The binder covered a mostly helical patch on dephospho-CoA kinase from a Candidatus Moranbacteria bacterium. Two helical stretches, their adjoining loops and a bit of strand formed this surface, which mixed hydrophobic side chains with acidic and basic ones. The binder was a nanobody (VHH), numbered here sequentially along its chain rather than by an antibody scheme. All structures and outcomes came from computation, and none was measured in an experiment.

Target sequence: MYKEKIVIGLVGETGSGKDTVAHYLKRRYDVDLLRFSRPLKKTLELFFDQSSKEDQAWLYDVFKERFGEDVLHRGVVQYVAHHNGIMAINGMRMMMDLEFIRSFENSYIMYITAQQKLRWQRVTSRGEKSDDDQTFDEFKKFESTAETEKAIPKIGADADFVIKNEGSMDDLLWQVDDAMKAILKKHR

Starting nanobody: QVQLQESGGGLVQAGGSLRLSCAASGITFRRSFLAWYRQTPGKQRERIAIIFSSGSTNYVDSVKGRFTISRDDAKNTMYLQMNSLIPEDTAVYYCNLYRYTLAGLLDFWGRGTQVTVSS

Here is the predicted structure of the unmutated complex.
Amino acid sequence: MYKEKIVIGLVGETGSGKDTVAHYLKRRYDVDLLRFSRPLKKTLELFFDQSSKEDQAWLYDVFKERFGEDVLHRGVVQYVAHHNGIMAINGMRMMMDLEFIRSFENSYIMYITAQQKLRWQRVTSRGEKSDDDQTFDEFKKFESTAETEKAIPKIGADADFVIKNEGSMDDLLWQVDDAMKAILKKHR
Amino acid sequence: QVQLQESGGGLVQAGGSLRLSCAASGITFRRSFLAWYRQTPGKQRERIAIIFSSGSTNYVDSVKGRFTISRDDAKNTMYLQMNSLIPEDTAVYYCNLYRYTLAGLLDFWGRGTQVTVSS
Repeated sequence: MYKEKIVIGLVGETGSGKDTVAHYLKRRYDVDLLRFSRPLKKTLELFFDQSSKEDQAWLYDVFKERFGEDVLHRGVVQYVAHHNGIMAINGMRMMMDLEFIRSFENSYIMYITAQQKLRWQRVTSRGEKSDDDQTFDEFKKFESTAETEKAIPKIGADADFVIKNEGSMDDLLWQVDDAMKAILKKHR
Repeated sequence: QVQLQESGGGLVQAGGSLRLSCAASGITFRRSFLAWYRQTPGKQRERIAIIFSSGSTNYVDSVKGRFTISRDDAKNTMYLQMNSLIPEDTAVYYCNLYRYTLAGLLDFWGRGTQVTVSS
């Protein structure tokens, strides 16, 4: 494929299809997928065979209290330093995550999005959680107020590539391919 | 060869103001995060203010509204304006520059400057 280090920040709202895009990037372009929480997972795995999301959240709170809310960036950069190729970092939730990604010279932001009502319909039709009973007005309020959600449109406003998941799977994947073609052309 | 040098510390009466400066040599501020830390004897060094390459800032609650961090990338200098000082602000103040690169973390510290707020 290619050997140059490239860092892609993946950002998208609930119901946008961001994870579908991430899986496609791995399958089609051999992109390494990682999350900002990876350092927590790796730390816990030094001591235990498995780590839960609850344990990772607890460990983050401990690190954040001592070292600041951006502490995980220090761990993620170690992975970037020791690996080659294209890396996609999923789980952008804060403006500090945008600042982290932009600090790399070979970096891009890919924003996967869709009309809010369409995303709400996708979330409620999946039948997965208590969120399935959520009204559209409740969904709108959640996205504008929740700490994990409210920065996403601001991060997306600065994106290099906007992928609108409002049509077919083929249309979605074509947009991803077009973005990757542009990225790869810049780095040969 | 990278050096960060703080200046502007000293003795000040409660309610007064000081402006700290941090001048960098051997490195530019491009793509860098700049922060001020402080440390009192027997306690851990704590980050009190940070300014991102975008110009966005964050502060700990104890200094919000009283302290302002700023950067002048053309002069390779960062500042901390400290107003309405109280004796609890007495500490050694350190400037910090860090940058995430494809080769890893660059992380540099100044030697510190003493600020003493008398009652």

In the starting model, the binder's CDR3 laid Y100 against target H73, R74, V77, F100, S103 and F104. From CDR1 and CDR2, binder F33, F52 and S54 gathered around target E99, while N58 reached target E69. Framework R47 formed a salt bridge with target D70. The starting design served as the first running best.

## Step 1: F33→S and L102→Q

Substituting F33→S in CDR1 and L102→Q in CDR3 was predicted to be very harmful. Binder F33 had rested against target E99. Binder L102 had touched target K5, F104 and N106, with a backbone hydrogen bond to K5. The variant could not be placed reliably on the target, so its new contacts were unknown. Both substitutions traded hydrophobic surface for polar groups, and either could have been responsible.

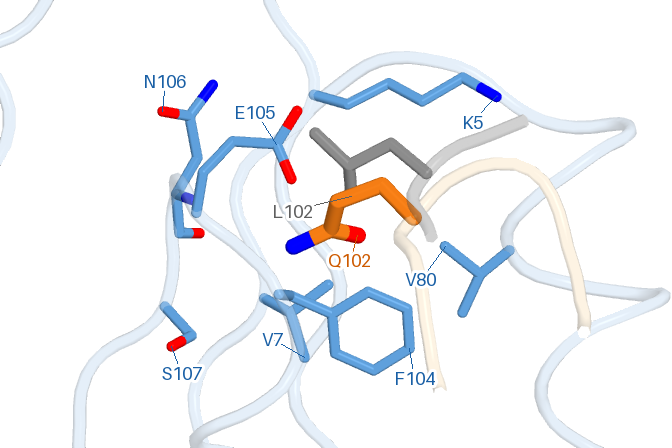
L102→Q is overlaid on the earlier pose near target K5, F104 and N106, with the old side chain gray, the new one orange and target residues blue. Each close-up shows one of several predicted models, with close polar atoms joined by dashes; only those that persist from model to model count as bonds in the text.

## Step 2: S53→R and Y98→F

S53→R in CDR2, together with Y98→F in CDR3, was predicted to improve binding. The short serine had only grazed target E99, whereas the long, positive arginine formed a salt bridge with it and lay against target R102. Binder S54 also gained a backbone hydrogen bond to E99. Removing the hydroxyl of Y98 cost a hydrogen bond to target D70, which suggested that the arginine supplied the gain, although it was not tested alone. Both substitutions were carried forward.

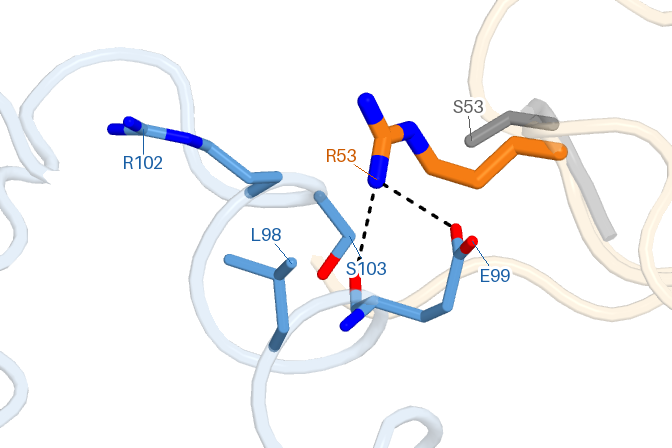
S53→R is shown with target E99, R102 and S103.

## Step 3: F98→W and Y100→W

Two tryptophans in CDR3, F98→W and Y100→W, were predicted to impair binding severely. Binder F98 had made only slight contact with target D70 and R74, but Y100 had been packed against both helical stretches. No dependable pose emerged for the variant. Two larger rings so close together may have crowded the interface or reshaped the loop.

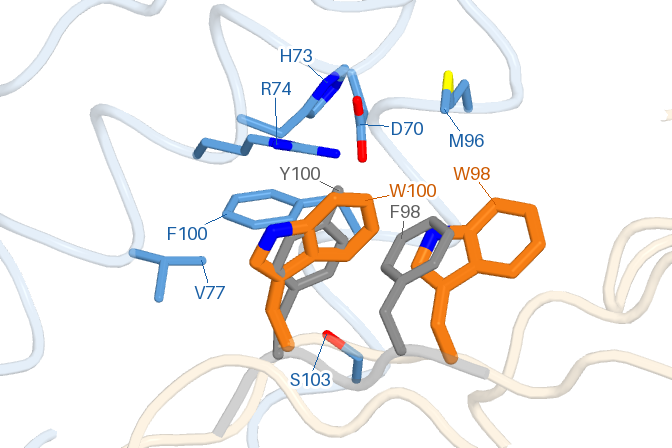
Y100→W and F98→W appear beside target D70, H73, R74, V77 and F100.

## Step 4: F33→I and F98→W

Pairing F33→I with F98→W was also predicted to weaken binding greatly. Again the model settled on no trustworthy arrangement. Isoleucine kept binder position 33 hydrophobic but lacked the flat ring that had lain on target E99. Because W98 had also appeared in the previous variant, it was an equally plausible cause.

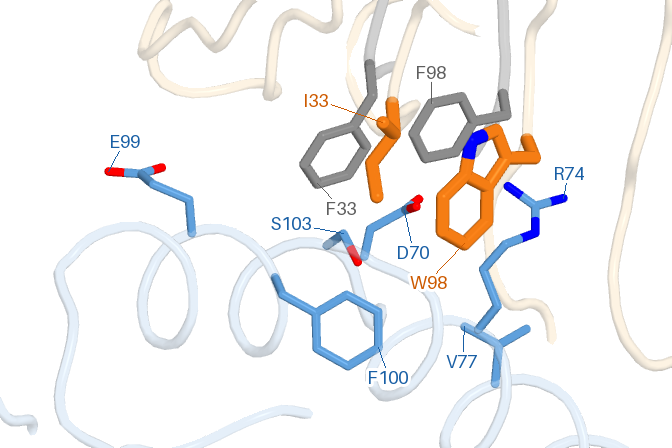
F98→W and F33→I are drawn with target D70, R74 and E99.

## Step 5: F52→Y and L102→D

F52→Y in CDR2 and L102→D in CDR3 were predicted to be helpful. Tyrosine preserved the ring's packing on target M96 and E99 and added a hydrogen bond to target E69, whose carboxylate was a natural partner for a hydroxyl.

Binder D102 kept the backbone hydrogen bond and packing at target K5. It gave up the leucine's contacts with target F104 and N106 and gained a hydrogen bond to the backbone of E105, though it also brought a negative charge near that glutamate. Despite this mixed exchange, the pair became part of the running best.

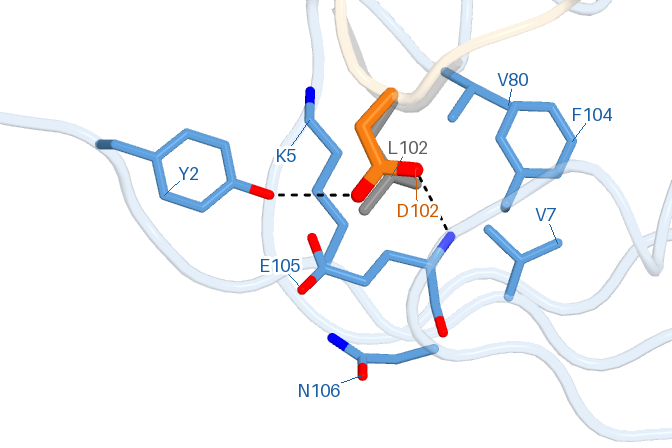
L102→D is shown among target K5, F104, E105 and N106.

## Step 6: F33→K and Y100→S

A large loss of binding was predicted for F33→K with Y100→S. The variant had no credible pose. Lysine might have seemed a match for target E99, but serine was far too small to replace the tyrosine's packing on target H73, R74, V77 and F100. Two interface rings disappeared at once, so their contributions could not be separated.

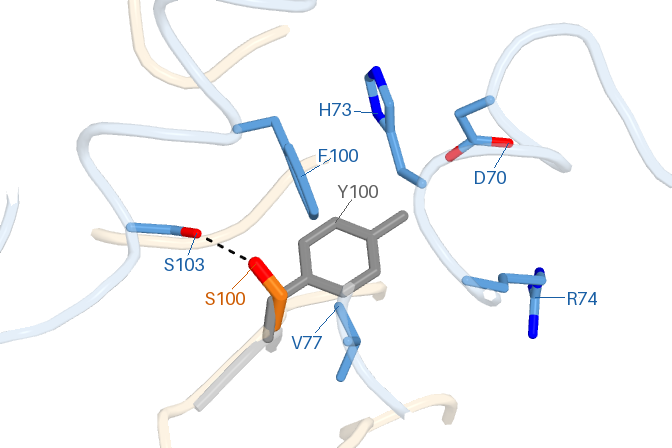
Y100→S is seen against target H73, R74, V77 and F100.

## Step 7: F33→V and I50→A

F33→V, combined with I50→A in CDR2, was predicted to be very harmful. Binder F33 had packed on target E99 and I50 had brushed target D70, but neither smaller replacement held a consistent contact. The hydrogen bonds from binder Y52 to target E69 and from binder D102 to target K5 also vanished. Losses so far apart suggested that the whole nanobody sat less securely.

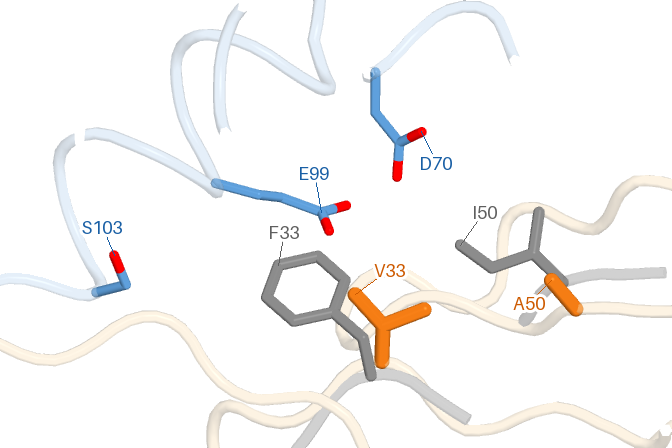
F33→V and I50→A are displayed with target D70, E99 and S103.

## Step 8: N58→G and L105→I

N58→G in CDR2 and L105→I in CDR3 were predicted to weaken binding. Binder I105 packed on target R74 and V77, which the leucine had hardly reached. Glycine, however, lost the asparagine's hydrogen bond and packing at target E69, and binder Y52 lost its bond to the same glutamate. The added packing apparently did not make up for releasing E69.

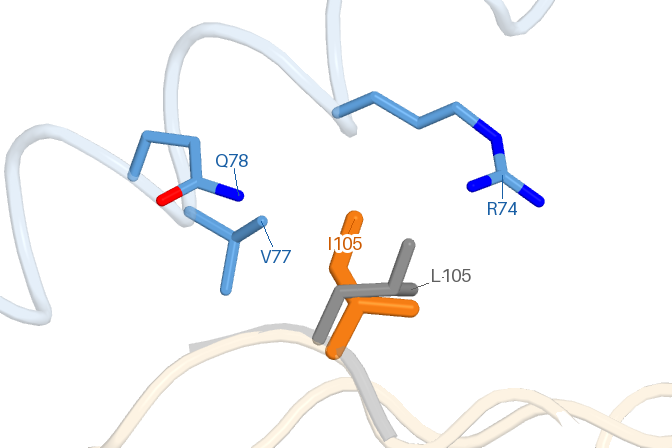
L105→I is pictured next to target R74, V77 and Q78.

## Step 9: R53→S and N58→E

With R53→S and N58→E, both in CDR2, binding was predicted to be strongly impaired. In the running best, binder R53 had hydrogen-bonded to target E99 and S103. Serine still bonded to E99 but lost S103. Binder E58 replaced a hydrogen bond to target E69 with a like charge beside it, and the bond from Y52 to E69 disappeared again. Repulsion between the carboxylates was a likely contributor, though the shorter residue at 53 may have shared the blame.

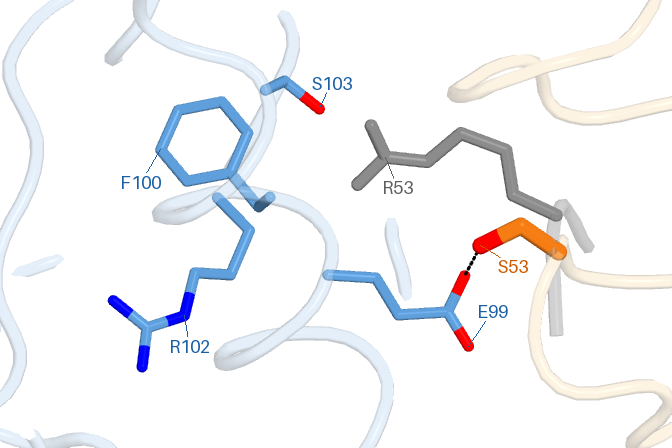
R53→S is shown alongside target E99, R102 and S103.

## Step 10: Y100→F and D102→A

The CDR3 substitutions Y100→F and D102→A were predicted to be harmless, with no clear gain. Phenylalanine kept the packing on target H73, R74, V77 and F100 and also reached M96 and S103, so the ring seemed to matter more than the hydroxyl. Alanine retained the backbone hydrogen bond to target K5, while shedding both the bond to E105 and the charge conflict with it. The running best was unchanged.

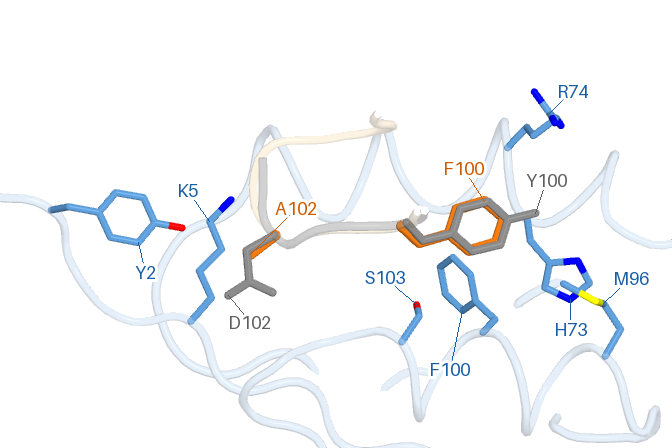
Y100→F and D102→A are drawn with target K5, H73, R74, M96 and F100.

## Step 11: F33→Y and A103→E

F33→Y in CDR1 and A103→E in CDR3 were predicted to strengthen binding. Where phenylalanine had simply leaned on target E99, tyrosine formed a hydrogen bond to it. Binder residue 103 only skimmed target A81 before and after, making the new hydroxyl the likelier source of the gain. Elsewhere, framework Q44 hydrogen-bonded to target R66, and binder D102 packed on target F104. Both substitutions were kept.

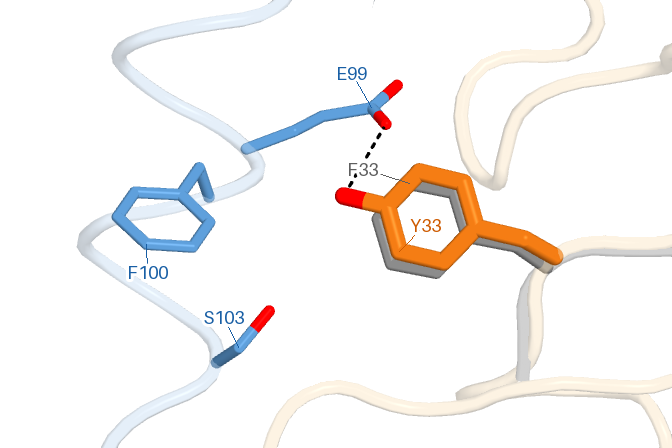
F33→Y is shown near target E99, F100 and S103.

## Step 12: T101→V and G104→K

T101→V with G104→K, both in CDR3, was predicted to do great harm to binding. Binder T101 had lightly touched target V77 and F104, and binder G104 had lightly touched V77 and A81. The variant yielded no reliable pose, and such faint contacts did not explain the loss. Possibly the loop needed glycine's flexibility or had no room for lysine.

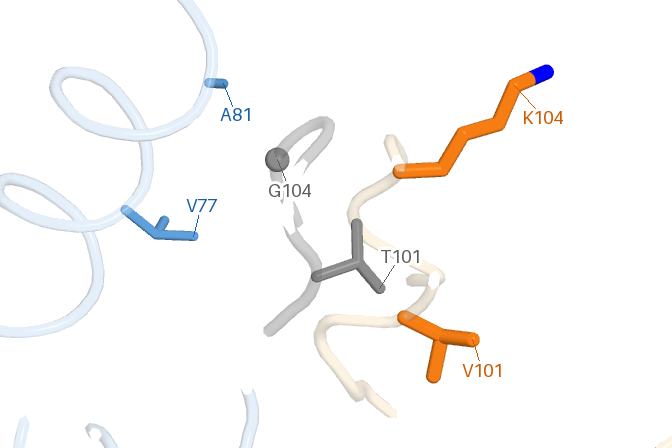
T101→V and G104→K are superimposed on the earlier pose beside target V77 and A81.

## Step 13: R53→Y and D102→S

R53→Y in CDR2 and D102→S in CDR3 were predicted to leave binding essentially unchanged. Tyrosine reproduced the arginine's packing on target E99 and its hydrogen bonds to the E99 backbone and S103, suggesting that reach and hydrogen bonding could stand in for charge. Serine kept only the backbone bond to target K5. Neither substitution was adopted.

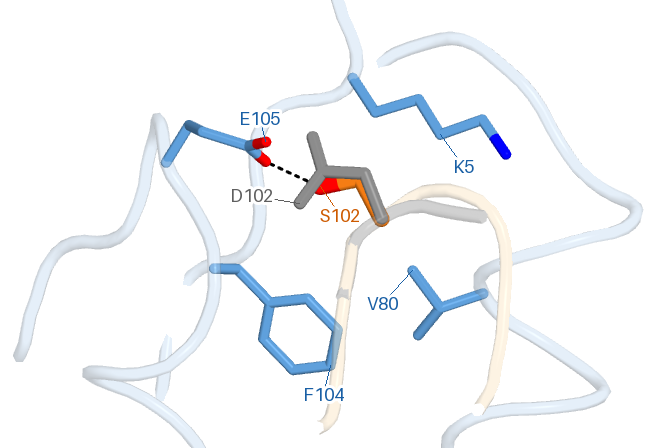
D102→S appears with target K5, F104 and E105.

## Step 14: Y33→F and Y52→F

Reverting Y33→F in CDR1 and Y52→F in CDR2 was predicted to be harmful. Both rings still packed on target E99, but the hydrogen bonds from binder 33 to E99 and from binder 52 to target E69 were gone. Since only two hydroxyls had been removed, this step supported their joint value without showing which mattered more.

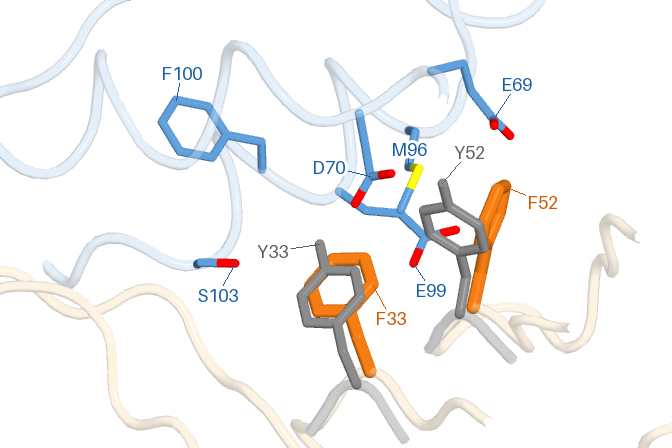
Y52→F and Y33→F are shown with target E69, D70, M96 and E99.

## Step 15: Y100→L and L105→I

Y100→L and L105→I in CDR3 were predicted to weaken binding drastically, and the variant could not be positioned with confidence. I105 had been compatible with a bound pose in step 8, so suspicion fell on position 100. Leucine was hydrophobic, but probably could not span target H73, R74, V77 and F100 as a flat ring had.

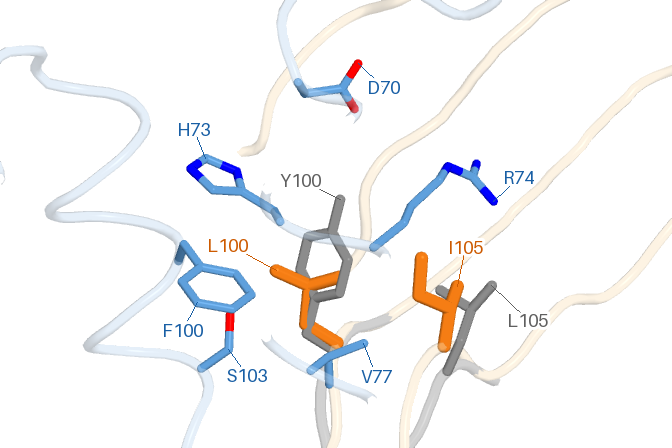
Y100→L and L105→I are laid over the earlier pose near target H73, R74, V77 and F100.

## The final design and the target's preferences

The best design overall came from step 11 and carried F33→Y, F52→Y, S53→R, Y98→F, L102→D and A103→E. It was predicted to bind far better than the start, with a confidently modelled interface.

Final nanobody: QVQLQESGGGLVQAGGSLRLSCAASGITFRRSYLAWYRQTPGKQRERIAIIYRSGSTNYVDSVKGRFTISRDDAKNTMYLQMNSLIPEDTAVYYCNLFRYTDEGLLDFWGRGTQVTVSS

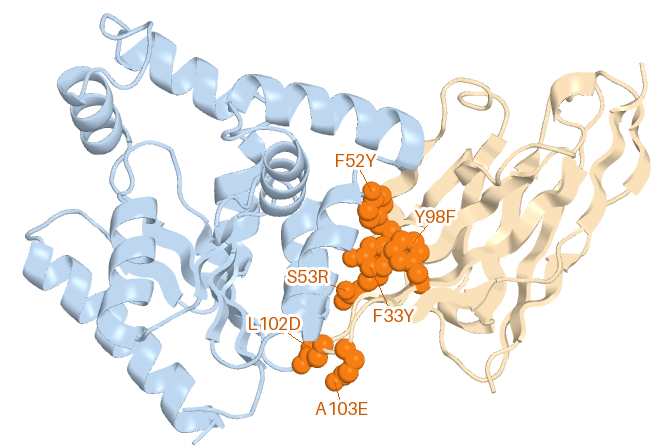
The whole final complex is shown with the target pale blue, the binder pale orange and the side chains that differ from the start as orange spheres.

The predictions favored hydrogen-bond donors around the target's two glutamates: binder Y33 and S54 at E99, and binder Y52 and N58 at E69. Binder position 53 suited a long side chain, arginine or tyrosine, that also reached target S103. Position 100 suited tyrosine or phenylalanine against target H73, R74, V77 and F100. Position 102 held target K5 through its backbone and accepted several side chains, while framework Q44 and R47 added contacts with target R66 and D70.

The predictions disfavored non-aromatic residues at binder positions 33 and 100, tryptophan at 98 or 100, glycine or glutamate at 58, and the V101 and K104 combination. Because every substitution came with a partner, these were patterns rather than isolated effects. Overall, the models favored keeping the interface rings and giving them hydroxyls where a target carboxylate lay within reach.